# Interface edits in an antibody Fv against a plant Alba-like protein

The starting design is an antibody Fv modelled against a loop and neighbouring helices of a DNA/RNA-binding Alba-like domain-containing protein from Mesangiospermae.

Target: MEGITEGVNKMSVSETQKKNRIQVSNTKKSLFFYVNLSKRYMQQYNEVELSALGMAISTVVTIAEILKNNGFAVEKKIRTLTVDMRDDPGARPIPKAKIEIVLGKTEKFDELMAAEAEQNGDNEEQQN

Starting design: VH: QVQLVQSGAEVKKPGASVKVSCKGSGYNFTDYSLHWVRQAPGQRLEWIGEIDPEYDYAYYNQKFKGRVTLTVDISASTAYMELSSLRSEDTAVYYCARLRLVTPSPDDKDVWGQGTLVTVSS VL: DVVMTQSPLSLPVTPGEPASISCRSSQSLFNPLGFNALNWYLQKPGQSPQLLIYGASNRASGVPDRFSGSGSGTDFTLKISRVEAEDVGVYYCMQQVTDPYTFGQGTKVEIK

A model of the two together, with the target as the first chain:
């Protein structure tokens, strides 16, 4: 039942090794890149995990809201935490806010994905 | 300094394929997506697609559906665009670019390759 | 696809005079993060495009302050307060609100 994060609750969170995880940056990739990648991961894995630090948190929230409002996703889990980060070697660690959001497919997900493909003419789904 | 250097001009016959390379230097190649844009003589710029080396993910303008493939070779810091089933209408200058996002960013300008002329003629 | 329409398509100017270029989109360019996803480019003869304005009104680094952008939603304007000889070329607007990214037809600015 609980599709809780794969992250083991031991000492270190398993932020690596997850195939359906996206770490969002608001400075390097476009908003719709992340929206489209999220749809692909939900299609492949039924769920997607989005994470962000600091200023990128607003972008993660926006991605999640776009997917929910357009009917693609339901919110499974939201987790907030503080992590200590060191920007430079030798600098003091600085606490930064972090968010993790797990989204799952809606009942209409497959229907909506198919409708998007048809609206763009002879779109193929990327079956590669 | 950040640079994108493209392969040289190509002359092709209709029905052939062309593969254009774009080598990035001066930055961490996996940190940014690369975009491909073309411009036929006297025509507007036309976006072809985007590839992201970090997630190995490409998506395309549907106009080029089934004819364009974007790939990367991370070890060579090089992106490739292959366009197949060429037609005379595909005669254009093809650019690779690292586009500036509209959101706040430490990068304050685009970086464009010099362009690659592909000529398709009988 | 979002259709981008520029006017005028040809703009002969006398150096020192102002110039104004309009760009209209077929749908709103306001993205959910609070930005108008509209960029302006200049392509000088024989060169790659160069970014002038991003987010409708923000000058890119190194762009002279005689260039300014304004507008929101579907109607946008690029202004050059005093055209210089180096400003000749073709100006394009481009939307980044959704794929595919699309450009206007271009406005050719030339010295008359």
């Amino acid at each position: 039942m609980e599709g809780i994060t794969e992250g083991v609750n031991k000492m270190s969170v398993s932020e690596t090794q997850k195939k359906n995880r996206i770490q969002v940056s608001n400075t390097k990739k476009s908003l719709f890149f992340y929206v489209n990648l999220s749809k692909r991961y939900m299609q492949q894995y039924n769920e997607v995990e989005l994470s962000a630090l600091g200023m990128a948190i607003s972008t993660v929230v926006t991605i999640a809201e776009i997917l929910k409002n357009n009917g693609f996703a339901v919110e499974k889990k939201i987790r907030t935490l503080t992590v200590d980060m060191r920007d430079d070697p030798g600098a003091r660690p600085i606490p930064k806010a972090k968010i993790e959001i797990v989204l799952g497919k809606t009942e209409k997900f497959d229907e909506l994905m198919a409708a998007e493909a048809e609206q763009n003419g002879d779109n193929e789904e990327q079956q590669n | 300094q950040v640079q994108l250097v493209q392969s040289g001009a190509e002359v092709k016959k209709p029905g052939a394929s062309v593969k254009v390379s774009c080598k990035g230097s001066g930055y961490n190649f996996t940190d940014y997506s690369l975009h491909w844009v073309r411009q036929a003589p006297g025509q507007r710029l036309e976006w072809i697609g985007e590839i992201d080396p970090e997630y190995d993910y490409a998506y395309y303008n549907q106009k080029f559906k089934g004819r364009v493939t974007l790939t990367v070779d991370i070890s060579a810091s090089t992106a490739y665009m292959e366009l197949s089933s060429l037609r005379s209408e595909d005669t254009a200058v093809y650019y690779c670019a690292r586009l500036r996002l509209v959101t706040p960013s430490p990068d304050d300008k685009d970086v464009w390759g010099q362009g690659t002329l592909v000529t398709v003629s009988s | 696809d979002v259709v981008m329409t520029q006017s005028p398509l040809s703009l002969p100017v006398t150096p020192g005079e102002p110039a104004s270029i309009s760009c209209r989109s077929s749908q709103s360019l306001f993205n959910p993060l609070g930005f108008n996803a509209l960029n302006w480019y200049l392509q000088k003869p024989g060169q790659s495009p160069q970014l002038l304005i991003y987010g409708a009104s923000n000058r890119a680094s190194g762009v002279p302050d005689r260039f300014s952008g304004s507008g929101s939603g579907t109607d946008f304007t690029l202004k050059i307060s005093r055209v210089e000889a180096e400003d000749v070329g073709v100006y394009y607007c481009m939307q980044q609100v959704t794929d595919p990214y699309t450009f206007g037809q271009g406005t050719k600015v030339e010295i008359k």

Antibody residues are marked VH or VL and numbered sequentially along each chain; unmarked residues belong to the target. VH carboxylates pair with Lys28 and Lys29, CDR-H3 follows the loop from Asn26 to Ser30, and CDR-H2 tyrosines cover helical Phe32, Phe33 and Leu37. VL meets Leu31, Phe32, Thr62 and Ile66.

All structures and effects on binding are a model's estimates, not measurements. Each step edits the incumbent, the best design so far.

## Step 1: VH Tyr55Ile

VH Tyr55 lies against Ile22, Lys29, Phe33 and Leu37 and hydrogen-bonds to the Gln23 backbone. Here isoleucine is examined in its place. Predicted binding is greatly diminished.

No reliable pose emerges. Isoleucine is hydrophobic too, but probably lacks the reach to span this site and has no hydroxyl for Gln23.

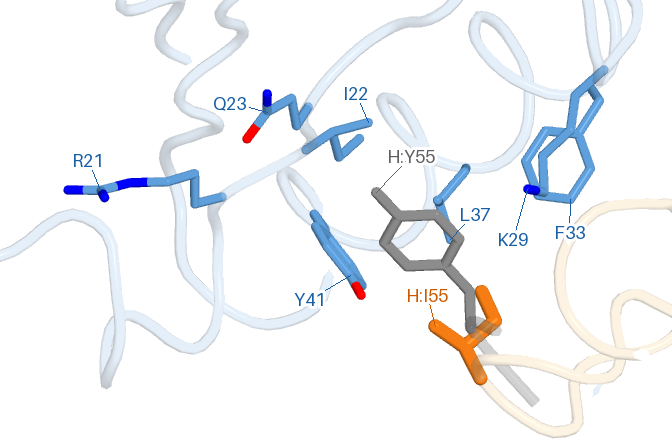
VH Tyr55Ile on the earlier pose, with the old side chain gray, the new one orange and target residues, including Ile22, Gln23 and Phe33, blue. In every panel, a dashed line is a polar contact in that particular model; some don't hold up in repeat predictions, and the text doesn't count them.

## Step 2: VH Asp31Phe/Leu101Glu/Ser105Asp

VH Asp31 pairs with Lys28, VH Leu101 lines Thr27 through Ser30, and VH Ser105 grazes Thr27. Predicted affinity class for their replacement: compromised.

The variant cannot be placed with confidence. Losing a salt bridge and putting a charge at a packed position may both contribute.

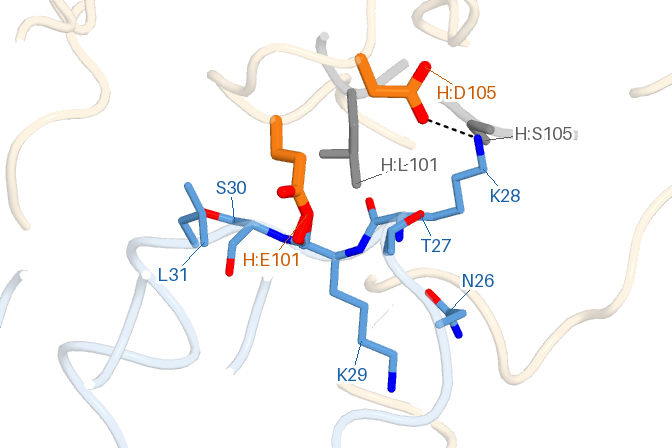
VH Leu101Glu/Ser105Asp with target residues Asn26 through Leu31.

## Step 3: VH Tyr32Thr/Tyr57Gly/Tyr59Ile and VL Leu33Asn

VH Tyr32 brushes Lys28, VH Tyr57 covers Phe33, Leu37 and Arg40, VH Tyr59 meets Phe32, and VL Leu33 contacts Leu31 and Thr62. According to the model, these edits likely diminish binding sharply.

The new contacts are uncertain, but removing three rings and a leucine plausibly strips away much of the nonpolar contact surface.

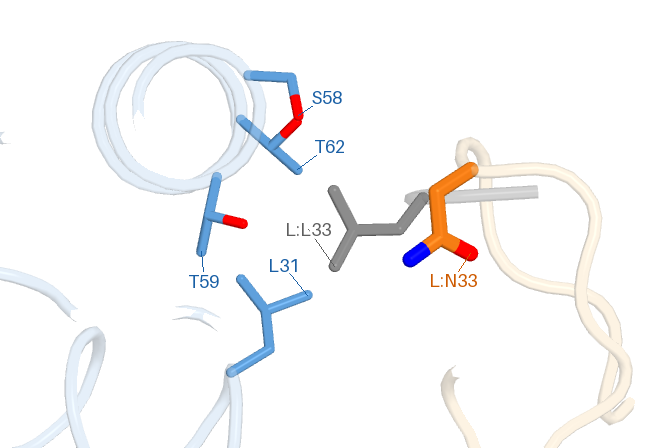
VL Leu33Asn on the earlier pose, with Leu31, Thr59 and Thr62.

## Step 4: VH Glu50Tyr/Glu54Gln and VL Thr98Leu/Asp99Arg

VH Glu54 pairs with Lys29, and VH Glu50 skims Ser30, Phe32 and Phe33. VL Asp99 rests on Phe32, which VL Thr98 just reaches. Summary for these edits: a large predicted setback.

No dependable pose results. Removing three carboxylates and adding an arginine probably suits the lysine-bearing loop poorly.

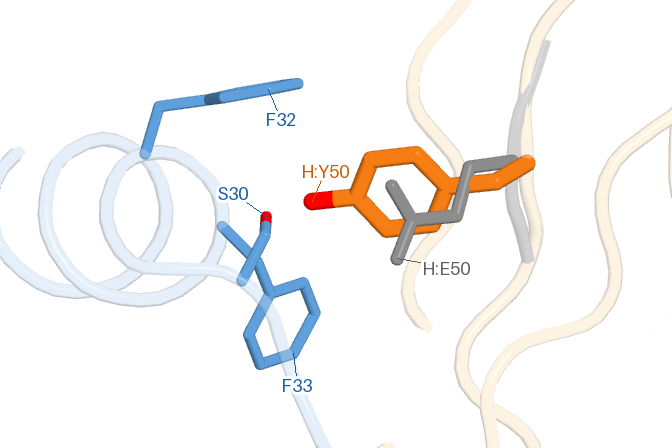
VH Glu50Tyr on the earlier pose, with Ser30, Phe32 and Phe33.

## Step 5: VH Tyr57Phe

VH Tyr57 sits on Phe33, Leu37 and Arg40. Here removal of its hydroxyl is examined. Predicted binding is greatly enhanced, and the variant becomes the incumbent.

Phenylalanine keeps those contacts and adds Asn36. Hydrogen bonds appear between the VH Ser33 and Lys28 backbones and from VH Glu50 and VH Tyr59 to Ser30, although VH Tyr55 and VL Pro32 lose some packing. The ring may settle against the helix more easily without a hydroxyl to accommodate.

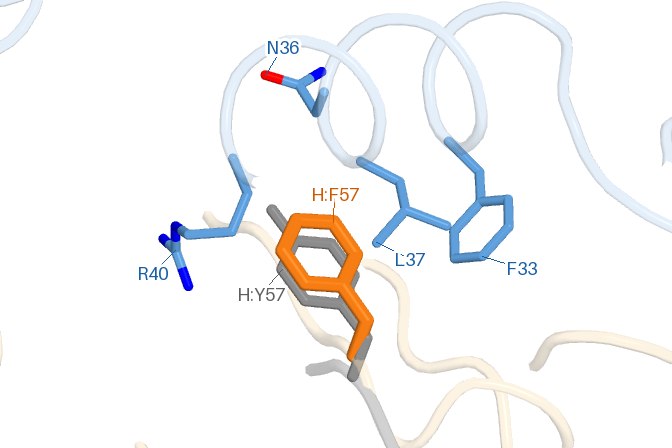
VH Tyr57Phe with Phe33, Asn36, Leu37 and Arg40.

## Step 6: VH Thr103Asn/Pro104Ser and VL Asp99Tyr/Tyr101Trp

VH Thr103 hydrogen-bonds to the backbone of Asn26, a residue VH Pro104 grazes. VL Asp99 now bonds to Asn36, and VL Tyr101 skims Ser30 and Phe32. Predicted affinity class for this set: improved. All four edits carry forward.

VH Asn103 keeps the backbone bond, VH Ser104 meets Thr27, and VL Trp101 rests on Ser30. VL Tyr99 contacts Phe32 and Phe33 and hydrogen-bonds to Ser30 and the Phe33 backbone. Together these may outweigh the bonds lost by VH Ser33 and VH Glu50.

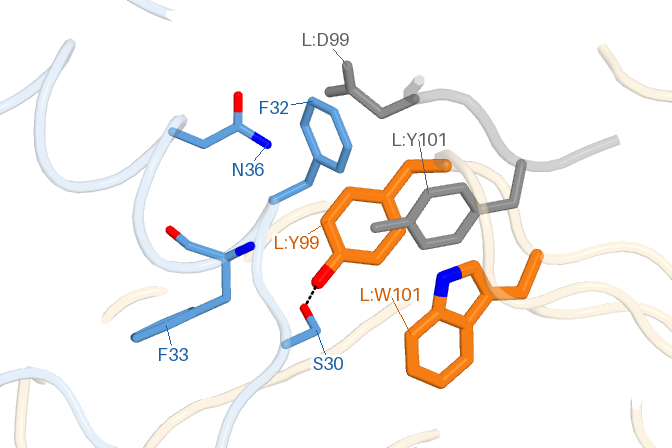
VL Asp99Tyr/Tyr101Trp with Ser30, Phe32, Phe33 and Asn36.

## Step 7: VH Tyr59Thr/Val102Pro/Lys109Pro

VH Tyr59 now lies against Asn36, while VH Val102 and VH Lys109 make no persistent target contact. From what the model says, these edits likely enhance binding. They join the incumbent.

VH Thr59 only grazes Asn36, and neither proline engages the target. The VH Thr30 backbone gains a bond to Lys29, while some packing disappears elsewhere. The contacts do not readily explain the gain; the prolines may stiffen CDR-H3.

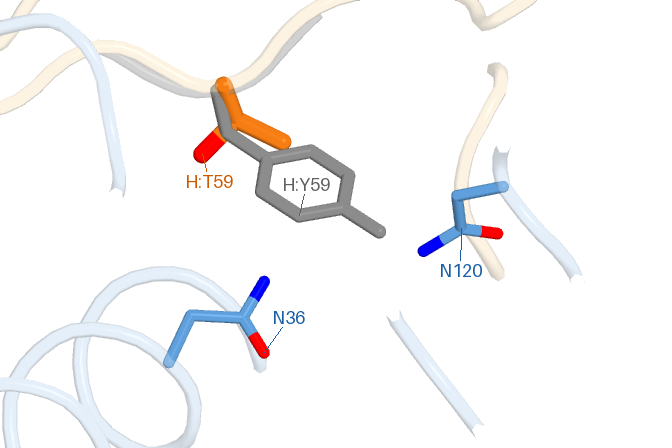
VH Tyr59Thr with Asn36 and Asn120.

## Step 8: VH Ser104Pro and VL Tyr99Asp/Trp101Tyr

VH Ser104 brushes Thr27, VL Tyr99 engages Ser30, Phe32 and the Phe33 backbone, and VL Trp101 meets Ser30. Summary for restoring the starting residues: a large predicted setback.

VL Asp99 and VL Tyr101 both touch Phe32, and the latter bonds to Ser30, but VH Pro104 makes no lasting contact. Losing the hydrogen bond to the Phe33 backbone may be part of the cost.

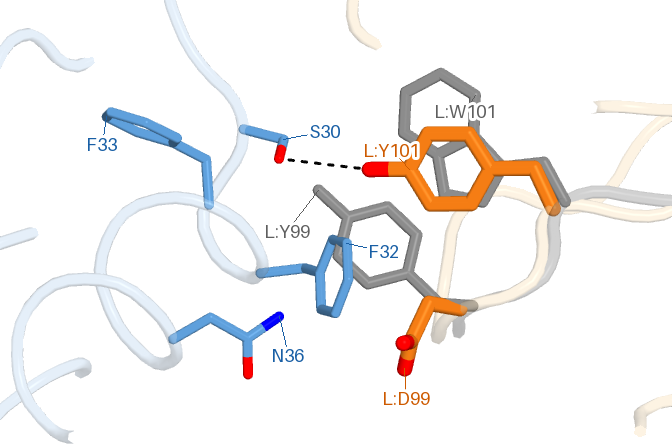
VL Tyr99Asp/Trp101Tyr with Ser30, Phe32, Phe33 and Asn36.

## Step 9: VH Asp31Glu/Tyr55Gly/Asn103Ser and VL Leu33Val

VH Asp31 pairs with Lys28, VH Tyr55 spans Ile22, Gln23, Phe33 and Leu37, VH Asn103 bonds to Asn26, and VL Leu33 covers Leu31, Thr59 and Thr62. Here their joint replacement is examined. Modelled binding is greatly diminished.

VH Glu31 and VH Ser103 preserve the polar links, but the pose shifts. VH Gly55 offers only a backbone bond to Arg40, and VL Val33 scarcely reaches Ser58 and Thr59. Lost hydrophobic bulk is a likely cause.

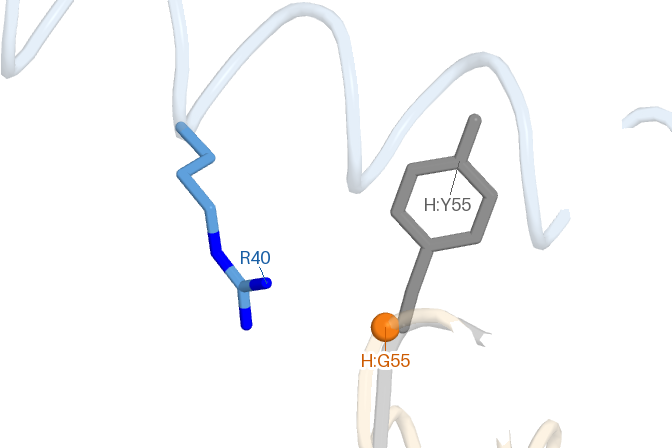
VH Tyr55Gly with Arg40, the old binder overlaid on the new pose.

## Step 10: VH Asp56Thr/Thr59Ser/Asn103Phe

VH Asp56 and VH Thr59 lightly touch Asn128 and Asn36, respectively, while VH Asn103 bonds to the Asn26 backbone. Predicted affinity class for these edits: severely compromised.

VH Thr56 loses contact, VH Ser59 still grazes Asn36, and VH Phe103 lies against Asn26 without bonding. The missing hydrogen bond may matter, alongside contacts lost by VH Thr30 and VL Pro32.

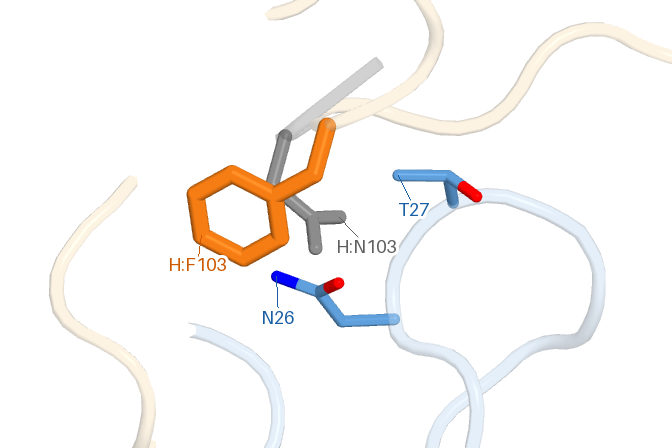
VH Asn103Phe with Asn26 and Thr27.

## Step 11: VH Asp52Asn/Leu101Val/Asn103His and VL Leu33Met

VH Asp52 pairs with Lys29 and touches Phe33, VH Leu101 lines Lys28 through Ser30, VH Asn103 bonds to Asn26, and VL Leu33 covers Leu31, Thr59 and Thr62. The model indicates that these edits likely diminish binding greatly.

VH Asn52 keeps its packing but loses the salt bridge, and VH Val101 loses Lys28. VH His103 adds packing and moves its backbone bond to Lys29, while VL Met33 matches leucine's contacts. The lost charge pair is one plausible cause.

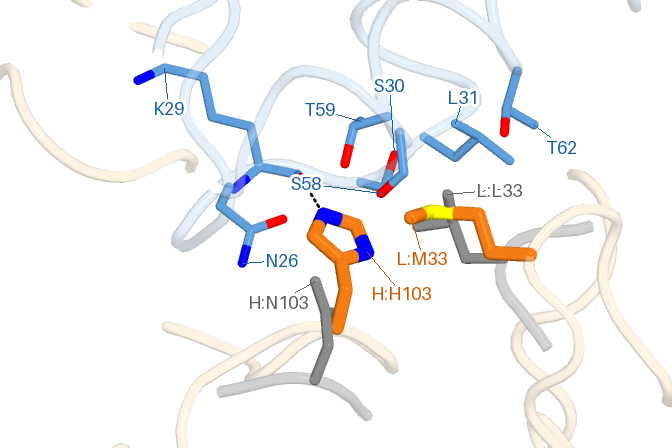
VH Asn103His and VL Leu33Met with Asn26, Lys29, Leu31 and Thr62.

## Step 12: VH Thr59Tyr/Pro109Glu and VL Tyr99Asp

VH Thr59 grazes Asn36, VH Pro109 has no stable target contact, and VL Tyr99 engages Ser30, Phe32 and Phe33. Summary for this combination: a large computed setback.

VH Tyr59 and VL Asp99 both contact Asn36, while VH Glu109 remains unengaged. As in step 8, losing the ring and hydrogen bonds of VL Tyr99 probably contributes, though neither step isolates it.

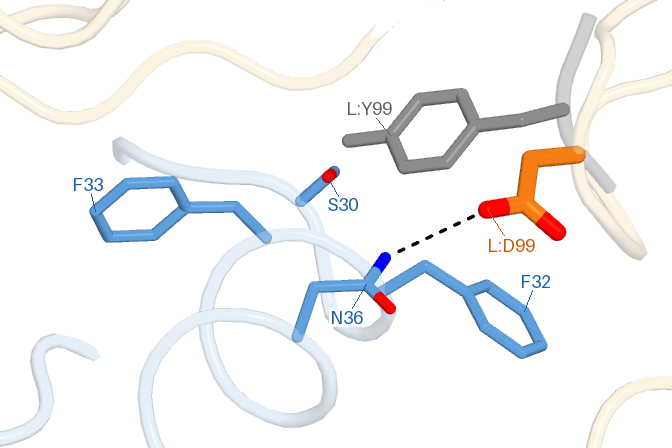
VL Tyr99Asp with Ser30, Phe32, Phe33 and Asn36.

## Step 13: VH Asp31Pro/Asp52Ile/Tyr55Phe

VH Asp31 and VH Asp52 pair with Lys28 and Lys29, and VH Tyr55 spans Ile22, Gln23, Phe33 and Leu37. Here nonpolar replacements are examined. Expected binding is greatly diminished.

All three new residues pack against the target, but both salt bridges, the Gln23 bond and the Ile22 contact vanish. Packing alone seems insufficient here.

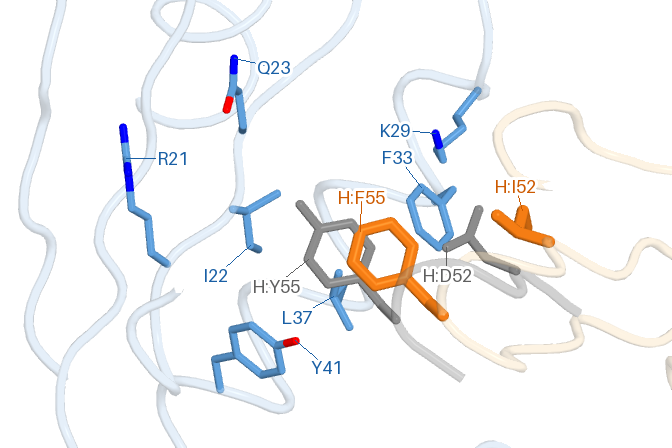
VH Asp52Ile/Tyr55Phe with Gln23, Lys29, Phe33 and Leu37.

## Step 14: VH Ser33His/Phe57Gly/Asn103Phe and VL Leu33Val

VH Ser33 skims Lys28 and Lys29, and VH Phe57 covers Phe33, Asn36, Leu37 and Arg40. VH Asn103 bonds to Asn26, and VL Leu33 meets Leu31, Thr59 and Thr62. Predicted affinity class for this set: severely compromised.

The model finds no convincing pose. Reduced packing on the helices and added bulk beside the loop may both interfere.

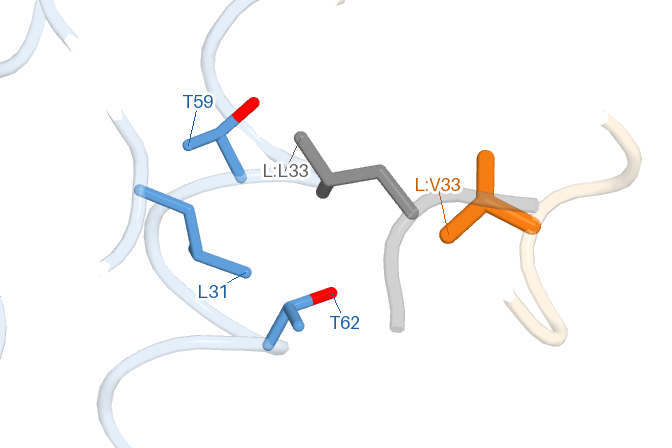
VL Leu33Val on the earlier pose, with Leu31, Thr59 and Thr62.

## Step 15: VH Asp31Ser/Asp56Glu/Leu101Phe/Asp108Glu

VH Asp31 pairs with Lys28, and VH Leu101 lines Lys28 through Ser30. VH Asp56 brushes Asn128, and VH Asp108 brushes Thr27. By the model's account, these edits likely diminish binding.

VH Phe101 adds contact with Thr27, but VH Ser31 cannot form the salt bridge and neither glutamate engages the target. The extra packing apparently fails to compensate.

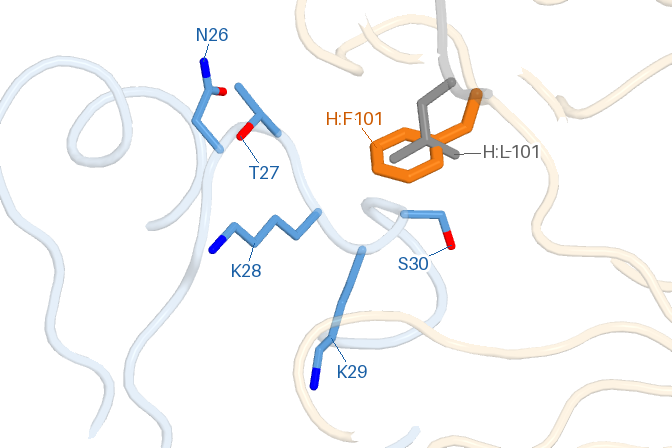
VH Leu101Phe with target residues Asn26 through Ser30.

## The final design and what the target favors

The best design is the incumbent from step 7, predicted to bind far better than the start, with a confidently modelled interface. It carries VH Tyr57Phe/Tyr59Thr/Val102Pro/Thr103Asn/Pro104Ser/Lys109Pro and VL Asp99Tyr/Tyr101Trp.

Final design: VH: QVQLVQSGAEVKKPGASVKVSCKGSGYNFTDYSLHWVRQAPGQRLEWIGEIDPEYDFATYNQKFKGRVTLTVDISASTAYMELSSLRSEDTAVYYCARLRLPNSSPDDPDVWGQGTLVTVSS VL: DVVMTQSPLSLPVTPGEPASISCRSSQSLFNPLGFNALNWYLQKPGQSPQLLIYGASNRASGVPDRFSGSGSGTDFTLKISRVEAEDVGVYYCMQQVTYPWTFGQGTKVEIK

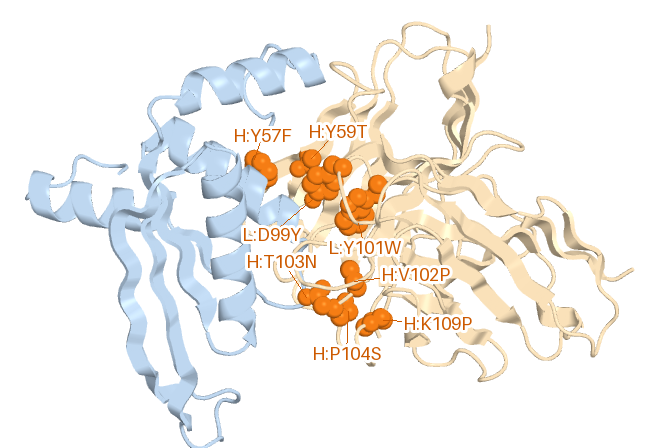
The final complex, with the target pale blue, the binder pale orange and side chains that differ from the start as orange spheres.

The predictions favor aromatic rings over Phe33 and Leu37: tyrosine at VH 55, where it also bonds to the Gln23 backbone, and phenylalanine at VH 57. Only these two preferences rest on single edits.

The grouped edits suggest carboxylates at VH 31, 52 and 54 for Lys28 and Lys29, and a compact hydrogen-bonding residue at VH 103 for Asn26. They also favor leucines at VH 101 and VL 33, and VL Tyr99 with VL Trp101 around Ser30 and Phe32. Prolines at VH 102 and 109 may help indirectly.

The predictions disfavor neutralizing the lysines' partners, shrinking the side chains at VH 55, VH 57 or VL 33, and trading hydrogen bonds to the target's backbone for packing alone.